# Side-chain replacements in an antibody Fv against a nickel superoxide dismutase

The target was the nickel superoxide dismutase from the Microgenomates group.

Target sequence: MNILRMVDGVFAPRIVWAHCDVPCGIYKRDAMETAAETVVKMVEKLINSPEVDEEDKQSPLNFHNNMTRYVVVKDQHAEICKREALILWTDFFKEEHIENYPDLHDKVWKITKLCSDCKREVNADKANELLKQVRVLGDILEASQKSAK

Starting Fv, with VH and VL each numbered sequentially: VH: DVQLQESGPSLVKPSQTLSLTCSVTGDSISSNQWSWIRKFPGNRLEYMGYVRHNGKKRYNPSLKSRISITRDTSKNQYYLDLNSVTTEDTATYYCANLRRGYWGQGTLVTVSA VL: DIVLTQSPATLSVTPGNSVSLSCRASQSVLIFLHWYQQKSHESPRLLIKYAFVLESGIPSRFSGSGSGTDFTLSINSVETEDFGMYFCQQRFSLPYTFGGGTKLEIK

The two are predicted to dock like this:
């Protein structure tokens, strides 16, 4: 990557992806689930971070930097996960799917609340529950897509 | 299951040496960092010092001339010696691995003539 | 020595309500601030490490926040088992120091 692209990537205007103003008709579980898996991984790194060597002046600073980076990535991916789940809920799922899955609204609501909790907390139980619920929604999505064929 | 257990005398005379043992089960003292903490009457906690896996030791400066923390890896035990005690050393003494969150149950040591 | 000042000294609360406990350091300890609970005749129990990381086995109603000099322990929907003493501890600079404690008691 040349230096112009690197500088552009750090402070550039937001890159606008070429997608339509209406639902594109492409709905996949992958982005939602990868974001949830990233949340779980960052929580794992936060909980299991290496111990600080107080005798090395740089060790506390490096530790602080790493923990901060893990928190930022966790927050970002919890938000991505929430957004992806909401897109499925508003743009893919229809009344016919509610007939097959009468608790669908409650499941999406639970996912969004877990995403919010995972942003505010470092909590392994909530992160793992988020991933579990996201995978359930993913299964519902795949089953609903196969039935449409 | 990691357990830390303090043992030693509950009564020590002024000017003598307070000697305590921490017995560790379920983890090896050959790794990590092992500490002594004491709690005075009135709920004030004081960090006393540690011994590390590499043999290095660090003591609270207020105790440095009087304190010694040693270990015996073959017995999986580490020790506190506090010299020249006064009644102000009366406290509940805990052994702990603060990095892992392990604490002993504590042992009250009274310094009295 | 880094002085940790905890406030309030005593906090009376009805079970089910939420509370926040404060710890202020005399100088920055970055995120190297830890929270303990100690009930009568028990050893301290680690609740929160590195300002915001919940220790394994601690109920999710506990959370920590802050960095530098100002830190908060929050308990959402206090339960009867939560009453006792709460201490903050810094492990940034030797000697490691503890706060004076906050007593959480039933109203």
């Amino acid at each position: 990557m040349n230096i112009l692209r690197m500088v552009d990537g750090v402070f550039a205007p937001r890159i606008v992806w070429a997608h339509c103003d209406v639902p594109c008709g492409i709905y996949k579980r992958d982005a939602m689930e990868t974001a949830a898996e990233t949340v779980v991984k960052m929580v794992e790194k936060l909980i299991n971070s290496p111990e600080v060597d107080e005798e090395d002046k740089q060790s506390p600073l490096n530790f602080h930097n790493n923990m901060t980076r893990y928190v930022v990535v966790k927050d970002q991916h919890a938000e991505i996960c929430k957004r992806e789940a909401l897109i499925l809920w508003t743009d893919f799922f229809k009344e016919e799917h509610i007939e097959n899955y009468p608790d669908l609204h409650d499941k999406v609501w639970k996912i969004t609340k877990l995403c919010s909790d995972c942003k505010r907390e470092v909590n392994a139980d909530k992160a793992n529950e988020l991933l579990k619920q996201v995978r359930v929604l993913g299964d519902i999505l795949e089953a609903s897509q196969k039935s449409a064929k | 299951d990691v357990q830390l257990q303090e043992s030693g005398p509950s009564l020590v005379k002024p000017s003598q040496t307070l000697s305590l043992t921490c017995s560790v089960t379920g983890d090896s003292i050959s790794s990590n960092q092992w500490s002594w903490i004491r709690k005075f009457p009135g709920n004030r906690l004081e960090y006393m010092g540690y011994v590390r896996h590499n043999g290095k030791k660090r003591y609270n400066p207020s105790l440095k001339s009087r304190i010694s923390i040693t270990r015996d890896t073959s017995k999986n035990q580490y020790y506190l010696d506090l010299n020249s005690v006064t009644t102000e050393d009366t406290a509940t003494y805990y052994c702990a691995n603060l990095r892992r969150g392990y604490w002993g149950q504590g042992t009250l040591v009274t310094v009295s003539a | 020595d880094i002085v940790l000042t905890q406030s309030p000294a005593t906090l009376s609360v009805t079970p089910g309500n939420s509370v926040s406990l404060s710890c202020r350091a005399s100088q920055s300890v970055l995120i190297f601030l830890h929270w303990y609970q100690q009930k009568s005749h028990e050893s301290p129990r680690l609740l929160i490490k590195y300002a915001f990381v919940l220790e394994s086995g601690i109920p999710s109603r506990f959370s920590g926040s802050g960095s530098g000099t100002d830190f908060t322990l929050s308990i959402n929907s206090v339960e009867t088992e939560d009453f006792g003493m709460y201490f903050c501890q810094q492990r940034f600079s030797l000697p490691y120091t503890f706060g004076g404690g906050t007593k959480l008691e039933i109203k």

All structures and outcomes below came from computational prediction, and none was confirmed by experiment.

## Trial 1: VH R99E + VL Y96R

VH Arg99, in CDR-H3, formed salt bridges with target Glu51 and Glu54 and a hydrogen bond to the Val52 backbone. VL Tyr96, in CDR-L3, hydrogen-bonded to target Glu54. The variant underperformed the starting design in silico. No reliable complex was predicted. A glutamate facing an acidic loop would probably be repelled, although the two replacements were not separated.

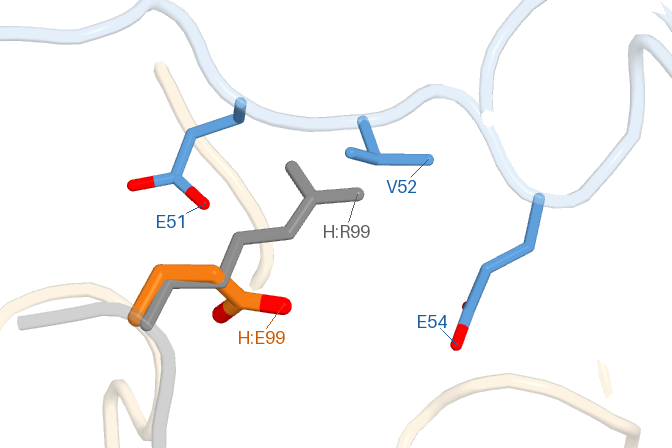
VH R99E near target Glu51, Val52 and Glu54, with the old side chain gray, the new one orange and target residues blue. Here and below, any dashes link polar atoms that lie close in one sampled model; the discussion ignores those that don't recur across predictions.

## Trial 2: VH R100Y

VH Arg100, also in CDR-H3, made a salt bridge with target Glu51. Tyrosine here underperformed the starting design, and the binding mode became uncertain. A neutral ring cannot form an ion pair, which may have mattered in this starting arrangement.

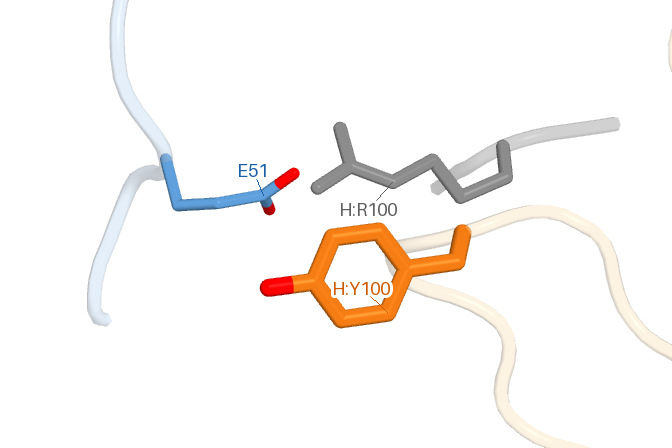
VH R100Y beside target Glu51.

## Trial 3: VL F32V + VL S93G

VL Phe32, in CDR-L1, lay against target Val52, Pro60 and Phe63, while VL Ser93, in CDR-L3, had no consistent partner. The pair outperformed the starting design by a wide margin and became the running best.

VL Val32 retained only target Val52, and VL Gly93 made no steady contact. VL Leu30 now reached target Pro60 and Leu61, and VH Arg52 paired with target Glu54. VH Asn32 and Arg100 lost their bonds to target Glu51, and VH Arg99 lost its backbone hydrogen bond. The smaller side chain or a more flexible CDR-L3 may have let the Fv settle differently, but neither replacement was tested alone.

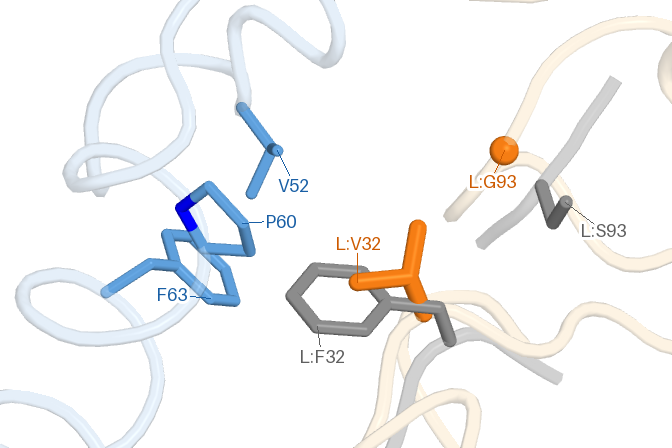
VL F32V + VL S93G, with target Val52, Pro60 and Phe63.

## Trial 4: VL R91Y

VL Arg91, in CDR-L3, only grazed target Glu54. In silico, the tyrosine variant greatly underperformed the running best. It could not be placed confidently on the target. So faint a contact did not explain the result, though positive charge near the acidic loop may have helped at a distance.

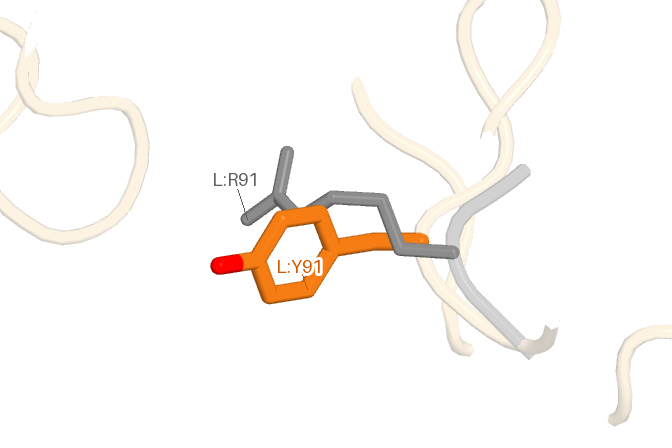
VL R91Y, with no target residue close enough to be drawn.

## Trial 5: VH Q33R

VH Gln33, in CDR-H1, was at the edge of contact with target Glu54. The replacement underperformed the running best. VH Arg33 formed a salt bridge with target Glu54, but VH Arg52 lost its own with target Asp53 and Glu54. In this setting, the new arginine seemed to displace existing pairings instead of adding to them.

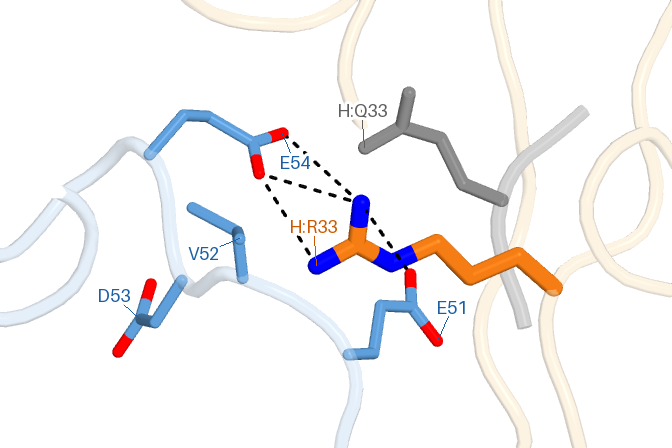
VH Q33R alongside target Glu51, Val52, Asp53 and Glu54.

## Trial 6: VL Y50K

In the running best, VL Tyr50 of CDR-L2 hydrogen-bonded to target Glu51 and the Val52 backbone, and rested against target Val52 and Phe63. Lysine underperformed it heavily, leaving no dependable model of the complex. Its charge might have suited the glutamate, but a flexible chain probably could not stand in for a rigid ring tipped with a hydroxyl.

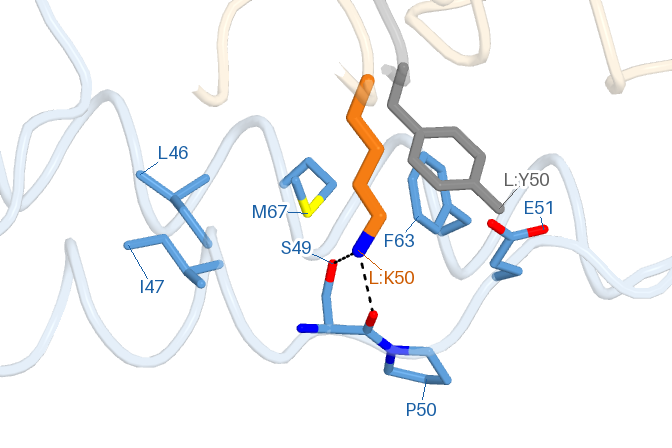
VL Y50K among target residues including Glu51, Phe63 and Met67.

## Trial 7: VL Y50L

The same VL Tyr50, spanning target Glu51, Val52 and Phe63, was changed to leucine. This variant also underperformed the running best by a large margin. Its placement was unresolved. Leucine is hydrophobic but shorter and has no side-chain hydrogen-bond donor, suggesting that nonpolar character alone was insufficient.

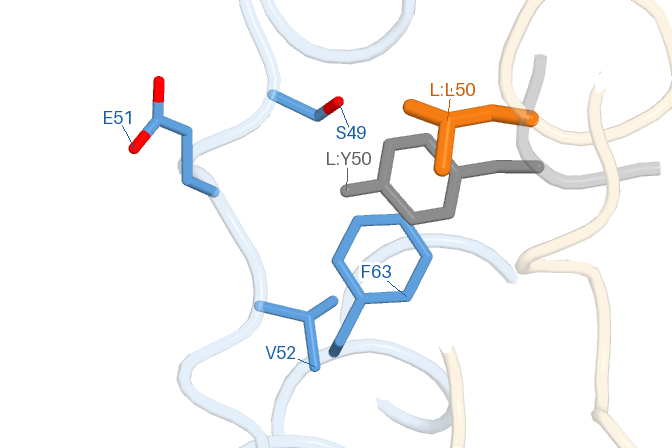
VL Y50L near target Glu51, Val52 and Phe63.

## Trial 8: VH R99N + VL F52W

VH Arg99 lay along target Glu51, and VL Phe52, in CDR-L2, contacted target Met67, Val71 and Val122. Together the replacements sharply underperformed the running best. No trustworthy arrangement emerged. Asparagine gave up both reach and charge, and tryptophan may have been too large for the hydrophobic patch; either could have been responsible.

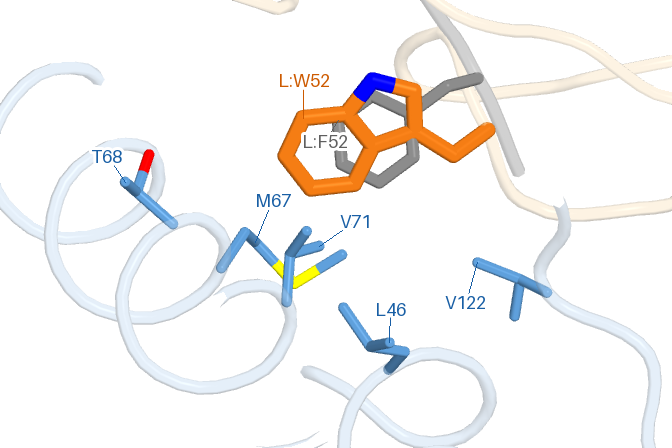
VL F52W among target residues including Met67, Val71 and Val122.

## Trial 9: VL L30Q

VL Leu30, in CDR-L1, covered target Pro60 and Leu61. Glutamine underperformed the running best in silico.

VL Gln30 kept only target Leu61, and the Fv shifted. VH Asn32 and Arg100 regained their bonds to target Glu51, and VL Val32 met target Glu54. Meanwhile, VH Arg52 lost its salt bridge to target Glu54, and VH Arg58 and Arg99 no longer lay against target Glu55 and Glu51, respectively. A polar amide was probably a poorer match for this nonpolar helix surface.

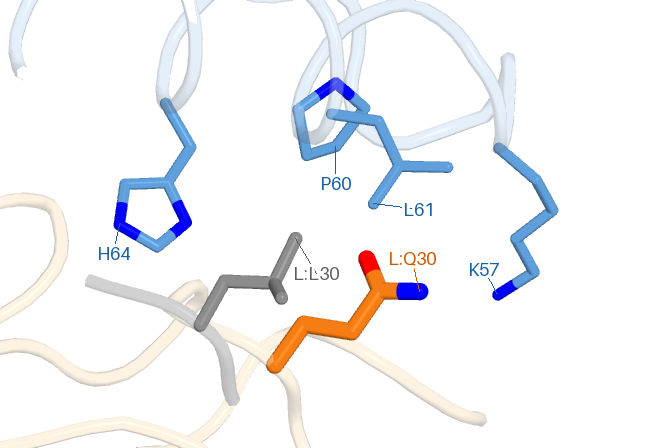
VL L30Q with target Lys57, Pro60, Leu61 and His64.

## Trial 10: VL Y50M

Methionine replaced VL Tyr50, the partner of target Glu51, Val52 and Phe63. The running best far outperformed this variant, for which no confident complex was found. Although longer and more adaptable than leucine, methionine likewise lacks the ring and hydroxyl that the site appeared to need.

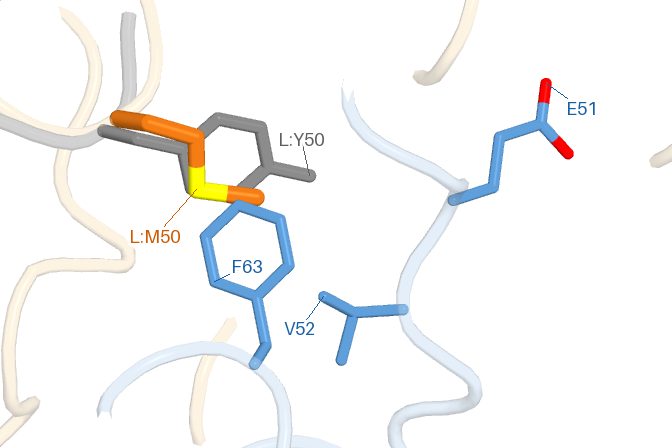
VL Y50M facing target Glu51, Val52 and Phe63.

## Trial 11: VL L54Y + VL R91G

VL Leu54, in CDR-L2, just brushed target Val122, as VL Arg91 did target Glu54. The combination greatly underperformed the running best. Its binding mode was uncertain, and the marginal original contacts offered little explanation. Removing VL Arg91 had now accompanied a large setback twice, but the added tyrosine could also have contributed.

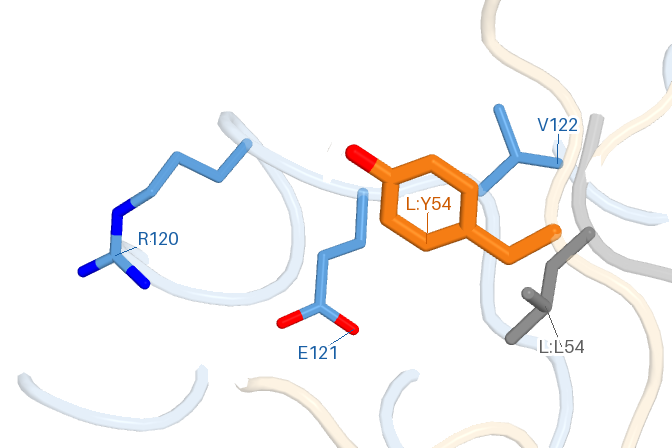
VL L54Y near target Arg120, Glu121 and Val122.

## Trial 12: VH Y50F + VL F92L

VH Tyr50, in CDR-H2, hydrogen-bonded to target Glu54 and Glu55, and VL Phe92, in CDR-L3, leaned on target Pro60. Though conservative, these replacements underperformed the running best by a wide margin. The complex could not be modelled reliably. Losing the hydroxyl beside the carboxylates, the ring against the proline, or both could account for this.

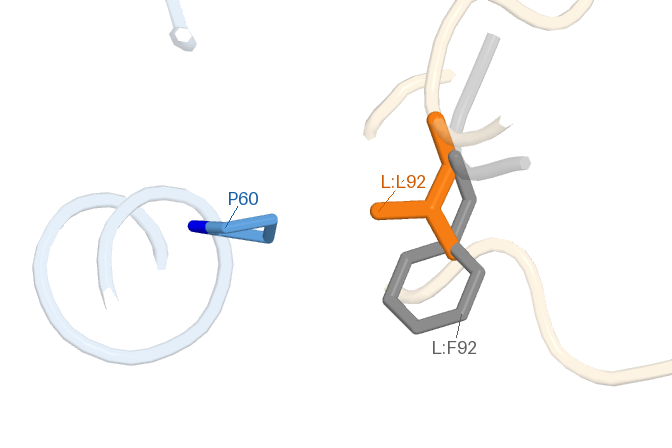
VL F92L beside target Pro60.

## Trial 13: VL V32Y + VL Y50R

VL Val32 touched target Val52, which VL Tyr50 also contacted along with target Glu51 and Phe63. In silico, the variant heavily underperformed the running best. No firm placement was obtained. The loss of VL Tyr50 could have sufficed, given the single replacements there, so the effect of restoring a ring at VL position 32 remained unknown.

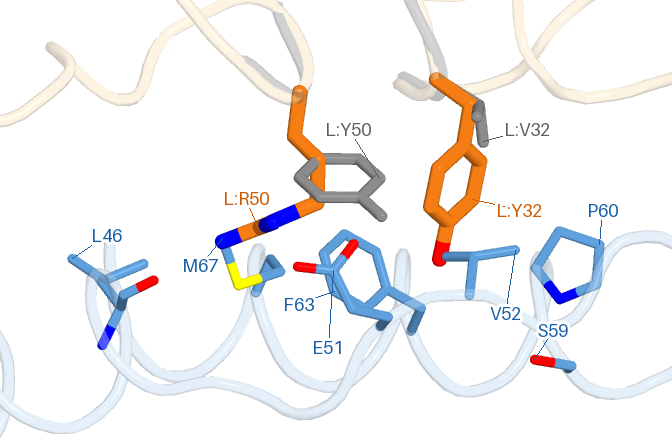
VL V32Y + VL Y50R laid onto the earlier design's pose, near target residues including Glu51, Val52, Pro60 and Phe63.

## Trial 14: VL V53I

VL Val53, in CDR-L2, sat against target Ile47. Isoleucine outperformed the running best and was carried forward. VL Ile53 kept target Ile47 and also reached target Leu46, Met67 and Val122. The extra carbon probably filled a nonpolar gap while preserving valine's branched shape.

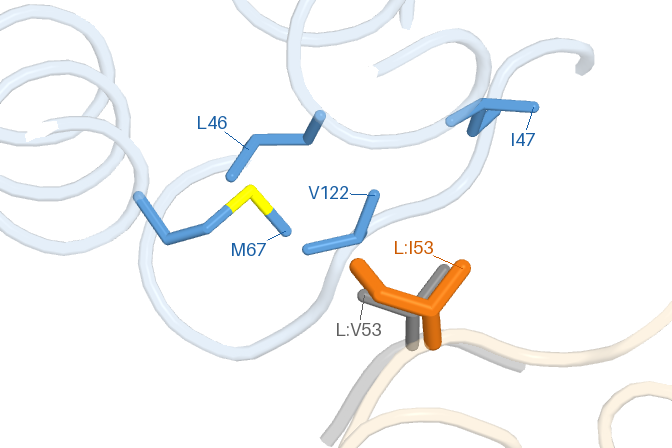
VL V53I among target Leu46, Ile47, Met67 and Val122.

## Trial 15: VH H53P

VH His53, in CDR-H2, had no lasting contact with the target. Proline performed about level with the running best and was not kept. It found no partner either, while VH Lys56 stopped resting on target Glu55. The position seemed to contribute little to the interface.

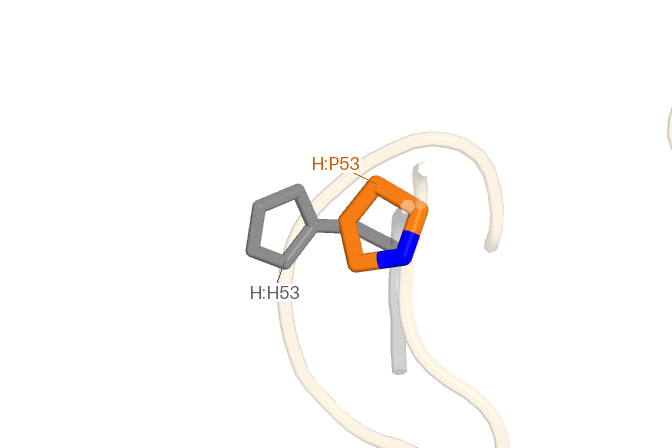
VH H53P, with no target residue near enough to be drawn.

## Trial 16: VH Q33R + VL Y96I

VH Gln33 grazed target Glu54, while VL Tyr96 lay against that glutamate and hydrogen-bonded to it. The pair outperformed the running best in silico and took its place.

VH Arg33 formed salt bridges with target Asp53 and Glu54, which VH Arg52 gave up, and VL Ile96 only skimmed target Glu54. VH Tyr50 gained contact with target Glu54 and VL Val32 with target Val52, while VH Lys56 moved off target Glu55. Removing the VL tyrosine may have made room for the arginine to engage the loop more fully. However, VL Y96I was never tested alone, and the earlier VH Q33R variant lacked VL Ile53, so credit could not be assigned.

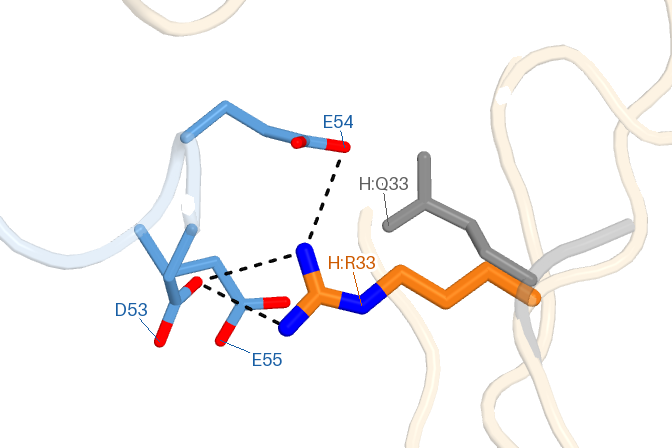
VH Q33R with target Asp53, Glu54 and Glu55.

## The final design

The best design overall carried VH Q33R + VL F32V + VL V53I + VL S93G + VL Y96I. It far outperformed the starting Fv in silico, with a confidently predicted interface.

Final Fv: VH: DVQLQESGPSLVKPSQTLSLTCSVTGDSISSNRWSWIRKFPGNRLEYMGYVRHNGKKRYNPSLKSRISITRDTSKNQYYLDLNSVTTEDTATYYCANLRRGYWGQGTLVTVSA VL: DIVLTQSPATLSVTPGNSVSLSCRASQSVLIVLHWYQQKSHESPRLLIKYAFILESGIPSRFSGSGSGTDFTLSINSVETEDFGMYFCQQRFGLPITFGGGTKLEIK

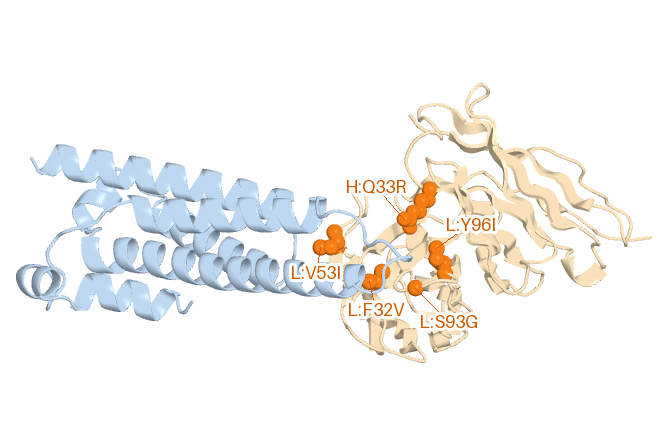
The final complex, with the target pale blue, the binder pale orange and side chains that differ from the start as orange spheres.

## What the target wants from a binder

At the target's acidic loop, spanning Glu51 to Glu55, the predictions favored arginines and tyrosine hydroxyls. VH Arg33, Arg52, Arg58 and Arg99 and VL Arg91 supplied salt bridges, and VH Tyr50 added a hydrogen bond. Context mattered, since VH Arg33 was disfavored as a lone replacement.

On the neighboring hydrophobic surface, they favored well-fitted nonpolar side chains: VL Leu30 and Phe92 at target Pro60, VL Ile31 at target Phe63 and Met67, and VL Phe52 and Ile53 around target Leu46 and Val122. A small VL Val32 was favored together with VL Gly93. Between the two surfaces, VL Tyr50 provided both a ring and hydrogen bonding, and no tested substitute matched it.

The predictions argued against replacing VL Tyr50 or Arg91 and against a polar side chain at VL position 30. Less certainly, because the evidence came from paired replacements, they also disfavored removing the charge of VH Arg99, enlarging VL Phe52, or giving up the VH Tyr50 hydroxyl and VL Phe92 ring.